The target is a SpoIIAA-like protein from Pontibacter arcticus, possibly a single domain of the full protein, and the binder is a nanobody of 117 residues.

Target sequence: MLQLELIFHNDALTVEVDLAKKFIKGVWLRQPTSKEFRKYISLVTEYALAQNITLALYDIRQRSYMEYCDQNWTLKEIFPLFEDKFKKLAYLTSLESLDLMDTLRLQEAQYTAKYPNKTFQIEHFLEEEKALEWLFE

Starting nanobody: QVQLVESGGGLVQSGDSLRLSCTASGRISPIIYEGWYRQAPGKRRELVADIFSSGGINYADSVKGRFTISRDNTKDTVYLQMNSLKPEDTAVYYCNAVLLENLREYWGKGTQVTVSS

Backbone model:
Amino acid sequence: MLQLELIFHNDALTVEVDLAKKFIKGVWLRQPTSKEFRKYISLVTEYALAQNITLALYDIRQRSYMEYCDQNWTLKEIFPLFEDKFKKLAYLTSLESLDLMDTLRLQEAQYTAKYPNKTFQIEHFLEEEKALEWLFE
Amino acid sequence: QVQLVESGGGLVQSGDSLRLSCTASGRISPIIYEGWYRQAPGKRRELVADIFSSGGINYADSVKGRFTISRDNTKDTVYLQMNSLKPEDTAVYYCNAVLLENLREYWGKGTQVTVSS
């Protein structure tokens, strides 16, 4: 059973962690600006790496899209930091979200880039229970 | 608890330089993020520059090439070197920091920068 501790909350993002299970959960509460997106993704990533977290869930159902430049930034500046550190990233999304298409691009680029860490995986889910089952399998 | 103290603000003329300093005290864990924000009267607080413990640095477009953020870990101090100042840079400048222990943000009280024509 997860024992989540709230470590950050504002009008855009809630972040909870279970350090014992090496798990972090970010819930986007609205569409962020590019500045907010890059700041908070960077902060959560830095925190997670420093705490040796290996499993992440981002709930993006309230987020509408990811700017193309922010997708490229994520692939260039964030995902390489996960190499040898993270195991799984789950996106909790909806079928009608343009963000689903944006995050599917991130998942596909993982296969076409020189990304050597085969233990880092990205998957999409419509239901949180399914995402958690996959993360902790 | 962490306290952030800004210094180095003042009244200068267009084209001048200033260096802002933000010193952290009372912290019990490493800082993973420090940023400079500014707020002009009647406007929203905006990011000017930030720096992550991993070495990542970002600048607002309006200050790129003129401002430089840097950190002195031996003094727990972050600097903002502001060159070629313009009247549009007039604002209260705030220091922001985030600690490794959690993602809690800390803010300084701000230092005024005024750039006259």

The site centres on a target helix bearing Lys39, Leu43, Glu46 and Tyr47, beside the strand residues Ile7 and Phe8. Initially, the binder's CDR2 hydrogen-bonds to Glu46, its CDR3 covers the hydrophobic residues, and several of its side chains gather around Lys39. Numbering runs sequentially along each chain and follows no antibody scheme.

All structures and binding effects here are computed rather than measured. Each round is compared with the baseline, the best design up to that point.

## Round 1: Positions 32, 54 and 98

Checked in silico, Ile32Met with Ser54His and Val98Ile looks like a downgrade. In the baseline, these binder positions contact target Tyr47, Glu46 and Leu43, respectively. The variant cannot be placed reliably, so its contacts offer no explanation, and the starting design stays.

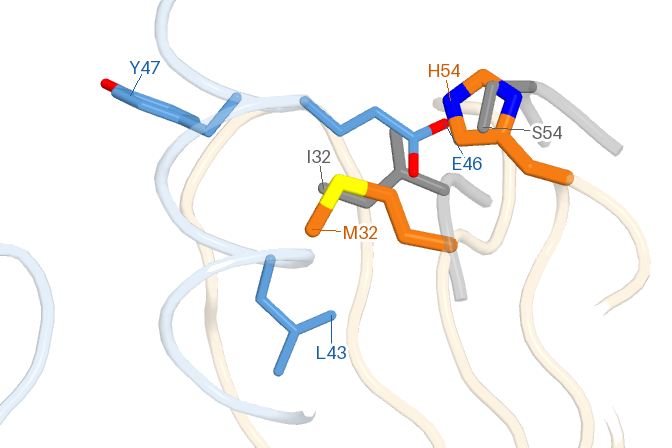
Ile32Met and Ser54His near target Leu43, Glu46 and Tyr47, with old side chains gray, new ones orange and target residues blue. Each close-up shows one of several predicted models, with close polar atoms joined by dashes; the text counts only contacts that most of the models share.

## Round 2: Positions 52 and 55

Phe52Tyr with Gly55Ile, within CDR2, is predicted to favor binding greatly. Binder Tyr52 keeps the ring's contacts with target Ser42, Leu43 and Glu46. Where glycine has no stable contact, Ile55 lies against target Ser42, Thr45, Glu46, Ile78 and Leu81, and its backbone hydrogen-bonds to Glu46.

The added packing plausibly outweighs a lost bond from binder Ser53 to Glu46, although neither replacement is tested alone. Both enter the baseline.

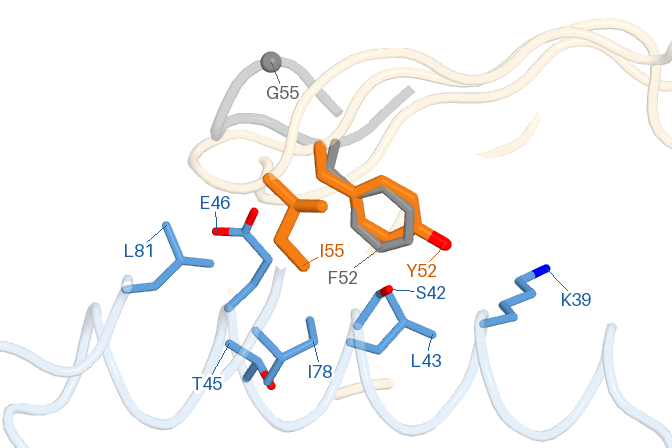
Phe52Tyr and Gly55Ile with target Ser42, Leu43, Glu46, Ile78 and Leu81.

## Round 3: Positions 103 and 105

If the binder carries Leu103Trp and Glu105Tyr, it is expected to bind less strongly. In CDR3, tryptophan covers much the same hydrophobic patch as leucine, while Tyr105 trades a salt bridge to target Lys39 for simple packing. Binder Tyr33 and Tyr37 also lose their target contacts, so disruption around the lysine may contribute. Neither replacement is kept.

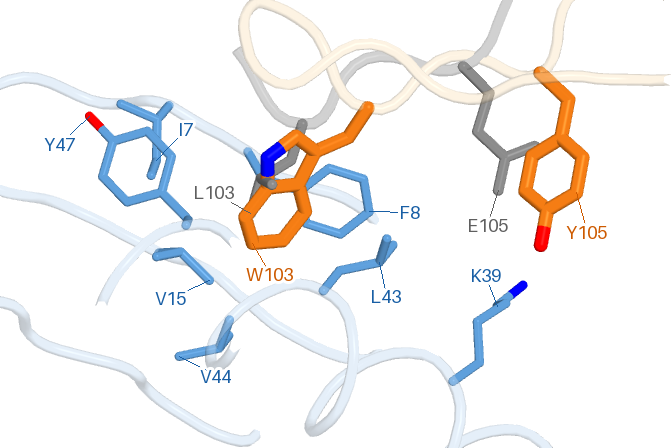
Leu103Trp and Glu105Tyr with target Phe8, Lys39, Leu43 and Tyr47.

## Round 4: Positions 100 and 103

For Leu100Tyr with Leu103Ser, predicted binding is sharply down. In the baseline, binder Leu100 rests on target Tyr47, Ala50 and Gln51, and Leu103 on target Ile7, Phe8, Leu43 and Tyr47. No dependable complex emerges for the variant, but a small, polar serine would probably cover this patch poorly. Both leucines stay.

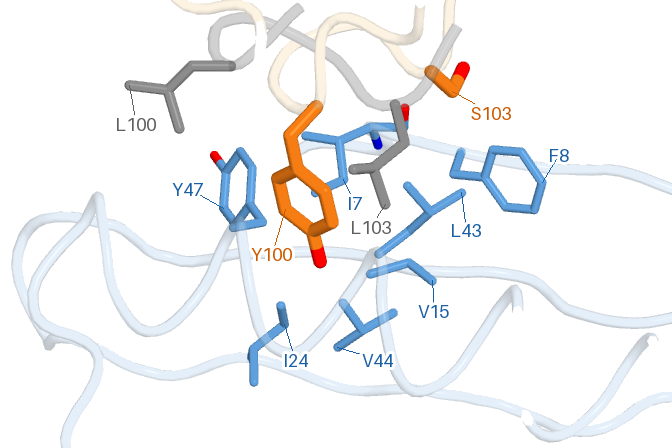
Leu103Ser and Leu100Tyr laid onto the baseline pose, near target Ile7, Phe8, Leu43 and Tyr47.

## Round 5: Positions 52, 53 and 103

In silico, the combination of Tyr52Asn, Ser53His and Leu103Thr looks like a large downgrade. It alters a residue whose backbone bonds to target Glu46 and puts smaller, polar groups in place of two side chains touching target Leu43. Lost hydrophobic packing is a reasonable inference, though the variant's position is unresolved. The baseline stands.

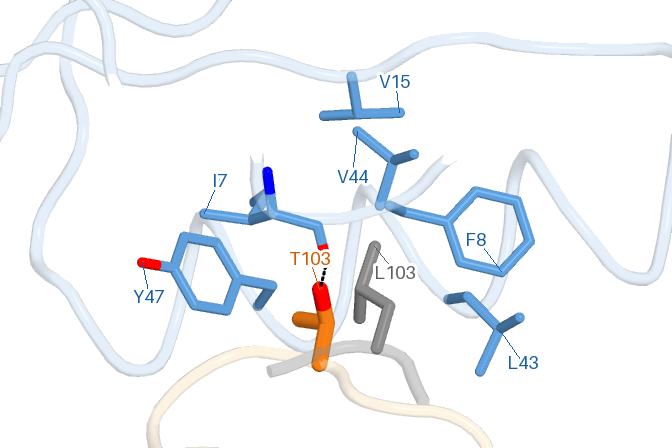
Leu103Thr with target Ile7, Phe8, Leu43 and Tyr47.

## Round 6: Positions 55 and 103

Ile55Thr with Leu103Tyr, within the binding loops, strongly disfavors modelled binding. Both add hydrogen bonds, Thr55 to target Glu46 and Tyr103 to the backbone of target Leu43. However, position 55 no longer packs against target Ser42 or Glu46, and binder Tyr33 and Tyr37 release target Lys39. Buried hydroxyls must shed water, and their new bonds may not repay that cost and the lost contacts. The pair is discarded.

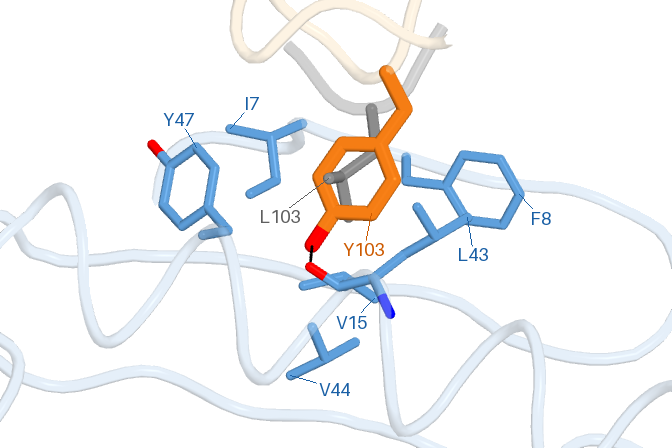
Leu103Tyr among target Ile7, Phe8, Leu43 and Tyr47.

## Round 7: Positions 32 and 100

Edited by Ile32Met and Leu100Ser, the nanobody is predicted to bind less strongly. Met32 in CDR1 adds a contact with target Tyr47, but Ser100 exchanges leucine's packing against target Tyr47, Ala50 and Gln51 for a backbone hydrogen bond to Gln51. The loss of nonpolar cover seems the likelier cause, and the baseline is unchanged.

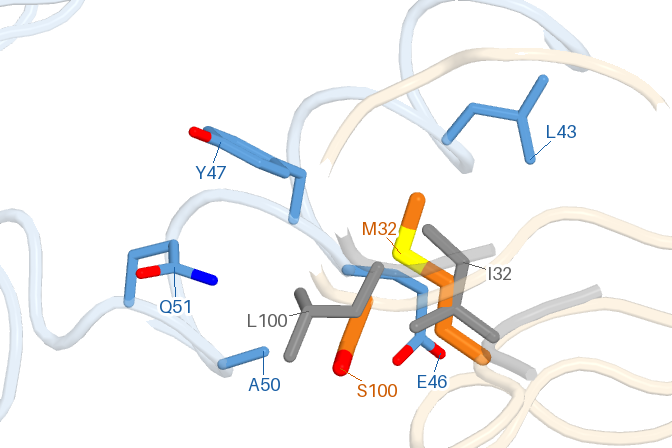
Leu100Ser and Ile32Met with target Glu46, Tyr47, Ala50 and Gln51.

## Round 8: Positions 52 and 54

The prediction for Tyr52Phe with Ser54Asn is that binding goes down. The restored Phe52 touches the same target residues as tyrosine, and Asn54 keeps the hydrogen bonds to target Glu46 while also packing against it. These contacts do not explain the decline. The binder retains Tyr52 and Ser54.

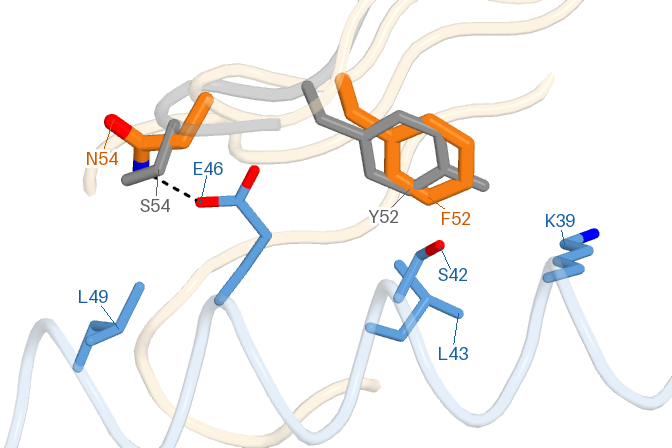
Tyr52Phe and Ser54Asn with target Ser42, Leu43, Glu46 and Leu49.

## Round 9: Positions 52 and 55

Checked computationally, Tyr52Glu with Ile55Leu looks like a severe downgrade. The variant has no trustworthy placement. Glutamate would remove a ring and bring negative charge near target Glu46, while leucine's different branching might fit less well by target Ile78 and Leu81. Either could matter, and neither is carried forward.

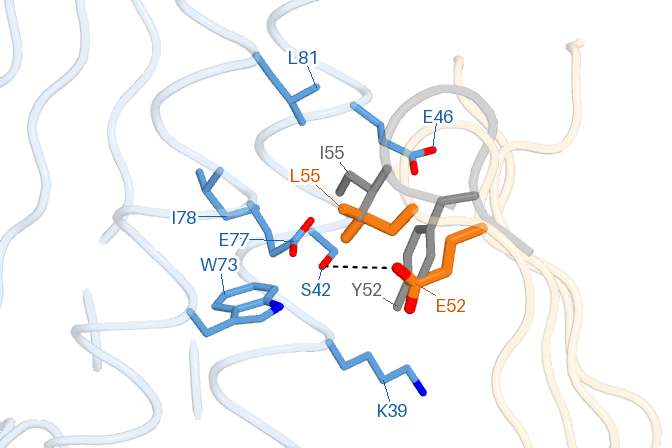
Ile55Leu and Tyr52Glu with target Ser42, Glu46, Ile78 and Leu81.

## Round 10: Positions 54 and 100

Within the binding region, Ser54Gly with Leu100Tyr is computed to disfavor binding heavily. Glycine lacks the hydroxyl that bonds to target Glu46, and tyrosine may be too bulky beside target Tyr47 and Ala50. With no settled structure for the variant, both ideas remain tentative. The baseline holds.

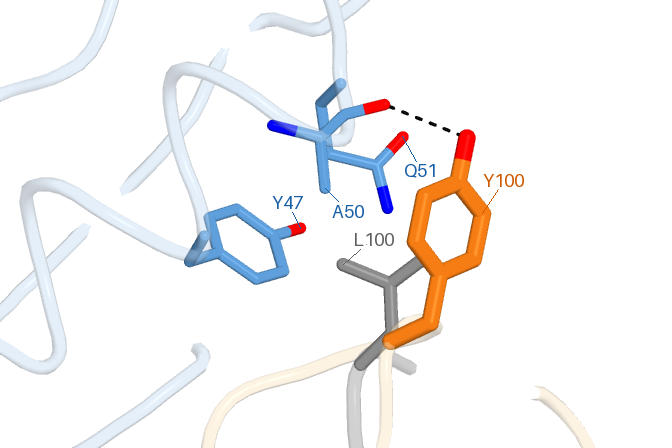
Leu100Tyr beside target Tyr47, Ala50 and Gln51.

## Round 11: Positions 53 and 56

If the binder receives Ser53Ile and Gly56Pro, it is expected to bind more strongly. Ile53 preserves the backbone bond to target Glu46, which needs no particular side chain. Pro56 grazes target Glu77 where glycine makes no lasting contact, and binder Ser54 now reaches target Leu81.

Proline and the β-branched isoleucine both restrict backbone motion, so they may hold CDR2 in a useful shape. Both join the baseline.

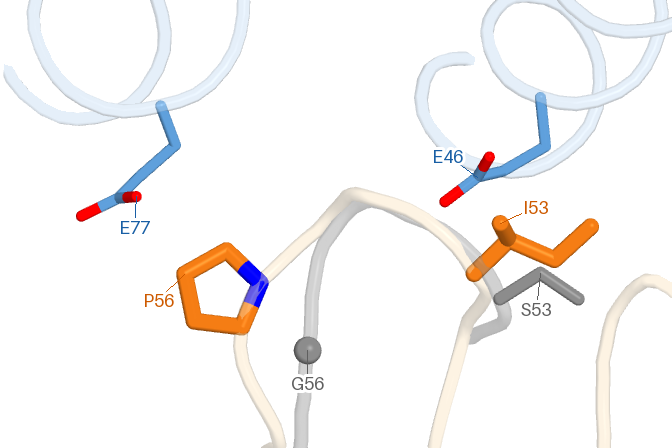
Ser53Ile and Gly56Pro with target Glu46 and Glu77.

## Round 12: Positions 33 and 55

For Tyr33Trp with Ile55Gly, the computed call is that binding falls steeply. Glycine removes the side chain lying against target Ser42, Glu46 and Ile78, and tryptophan enlarges the ring beside target Lys39 and Leu43. The variant cannot be positioned with confidence, but the outcome agrees with the value of Ile55 suggested by round 2. Both replacements are dropped.

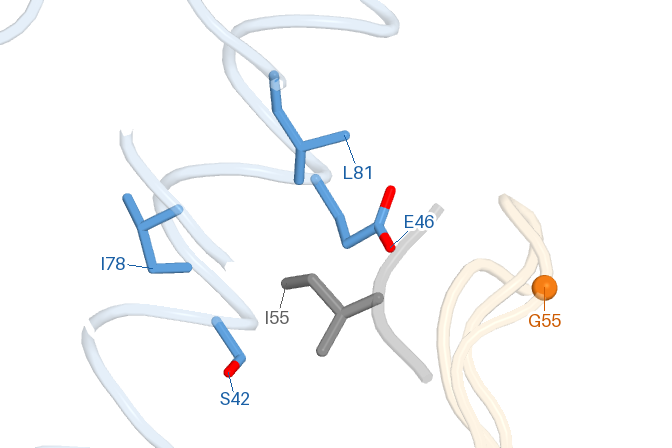
Ile55Gly laid onto the baseline pose, with target Ser42, Glu46, Ile78 and Leu81.

## Round 13: Positions 32, 33 and 102

Assessed in silico, Ile32Leu with Tyr33Lys and Asn102Asp looks like a major downgrade. The nanobody shifts: its residue 32 leaves target Glu46 and only brushes target Leu104, while its Lys33 and Asp102 find no steady partners. Binder Tyr37 and Asn96 lose their bonds to target Lys39, and binder Leu103 leaves target Phe8.

Exchanging a ring that packs against Lys39 for a like charge could drive the shift, though that effect is not isolated. The baseline remains.

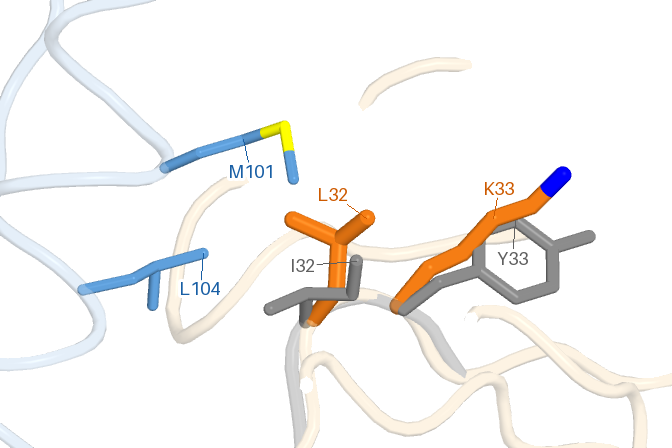
Ile32Leu and Tyr33Lys near target Met101 and Leu104, with the old binder laid onto the new pose.

## Round 14: Positions 54, 98 and 103

Ser54His, Val98Ile and Leu103Phe, within CDR2 and CDR3, together favor predicted binding. His54 keeps the hydrogen bonds to target Glu46 and the contact with Leu81, and adds packing against Glu46 and Leu49. Ile98 stays on target Leu43, and Phe103 gives up target Ile7 but adds Leu43 and Val44. Binder Ile32 and Ile53 also gain packing.

The broader fit appears to outweigh the loss of the binder's Asn96 hydrogen bond and Glu105 salt bridge to target Lys39, and all three replacements are adopted. Two of them also belong to the unfavorable set in round 1, so a group's outcome need not apply to each member.

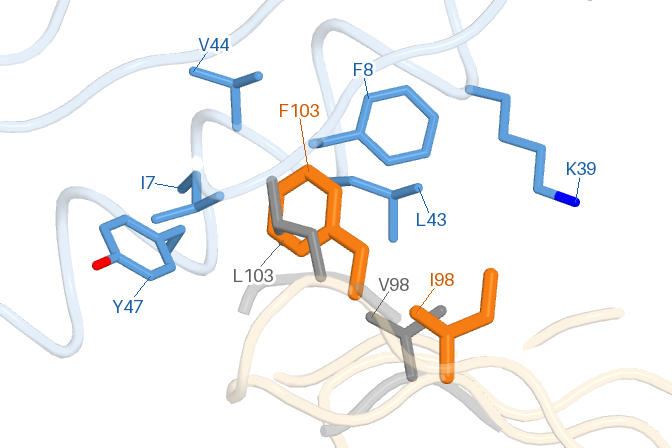
Leu103Phe and Val98Ile with target Phe8, Leu43, Val44 and Tyr47.

## Round 15: Positions 100 and 103

With Leu100Phe and Phe103Tyr, the nanobody is predicted to bind far less strongly. No reliable arrangement is found for this variant. A ring at binder position 100 may again crowd target Tyr47 and Ala50, and a hydroxyl at 103 may suit the hydrophobic patch poorly, consistent with round 6. Neither is retained.

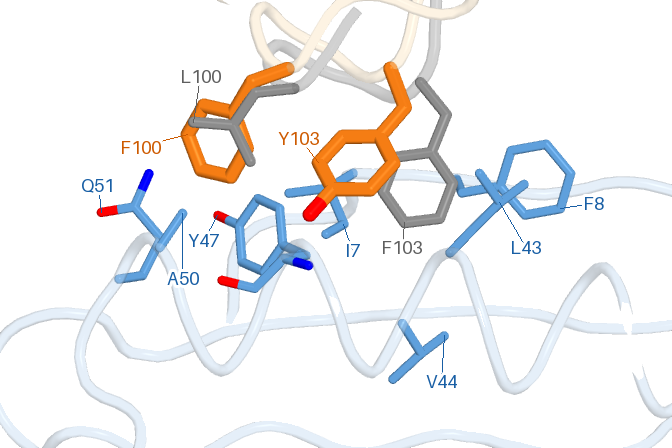
Phe103Tyr and Leu100Phe laid onto the baseline pose, with target Phe8, Leu43, Tyr47 and Ala50.

## The resulting design and the target's preferences

The best design overall comes from round 14 and carries Phe52Tyr, Ser53Ile, Ser54His, Gly55Ile, Gly56Pro, Val98Ile and Leu103Phe. It is predicted to bind far better than the start, with a confidently modelled interface.

Final sequence: QVQLVESGGGLVQSGDSLRLSCTASGRISPIIYEGWYRQAPGKRRELVADIYIHIPINYADSVKGRFTISRDNTKDTVYLQMNSLKPEDTAVYYCNAILLENFREYWGKGTQVTVSS

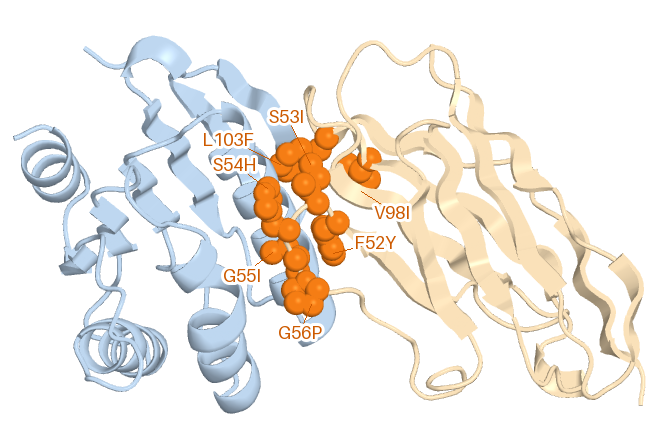
The whole final complex, with the target pale blue, the binder pale orange and side chains that differ from the start as orange spheres.

The predictions favor a CDR2 that surrounds target Glu46 with hydrogen bonds and close packing. In the binder, this means tyrosine at 52, backbone bonds from 53 to 55, a side chain at 54 that both bonds and packs, isoleucine at 55, and perhaps a stiffening proline at 56. In CDR3, they favor aliphatic residues at 98 and 100, against target Leu43, Tyr47 and Ala50, and phenylalanine at 103, against target Phe8, Leu43, Val44 and Tyr47. Every improvement preserves the contacts of binder Tyr33 and Tyr37 with target Lys39, whereas the salt bridge to that lysine appears dispensable.

The predictions disfavor designs with charge at binder positions 33 or 52, glycine or threonine at 55, serine or an aromatic ring at 100, and tryptophan or a hydroxyl-bearing residue at 103. Because every round combines replacements, these preferences are inferred, but together they point to well-fitted hydrophobic packing around the hydrogen bonds to target Glu46.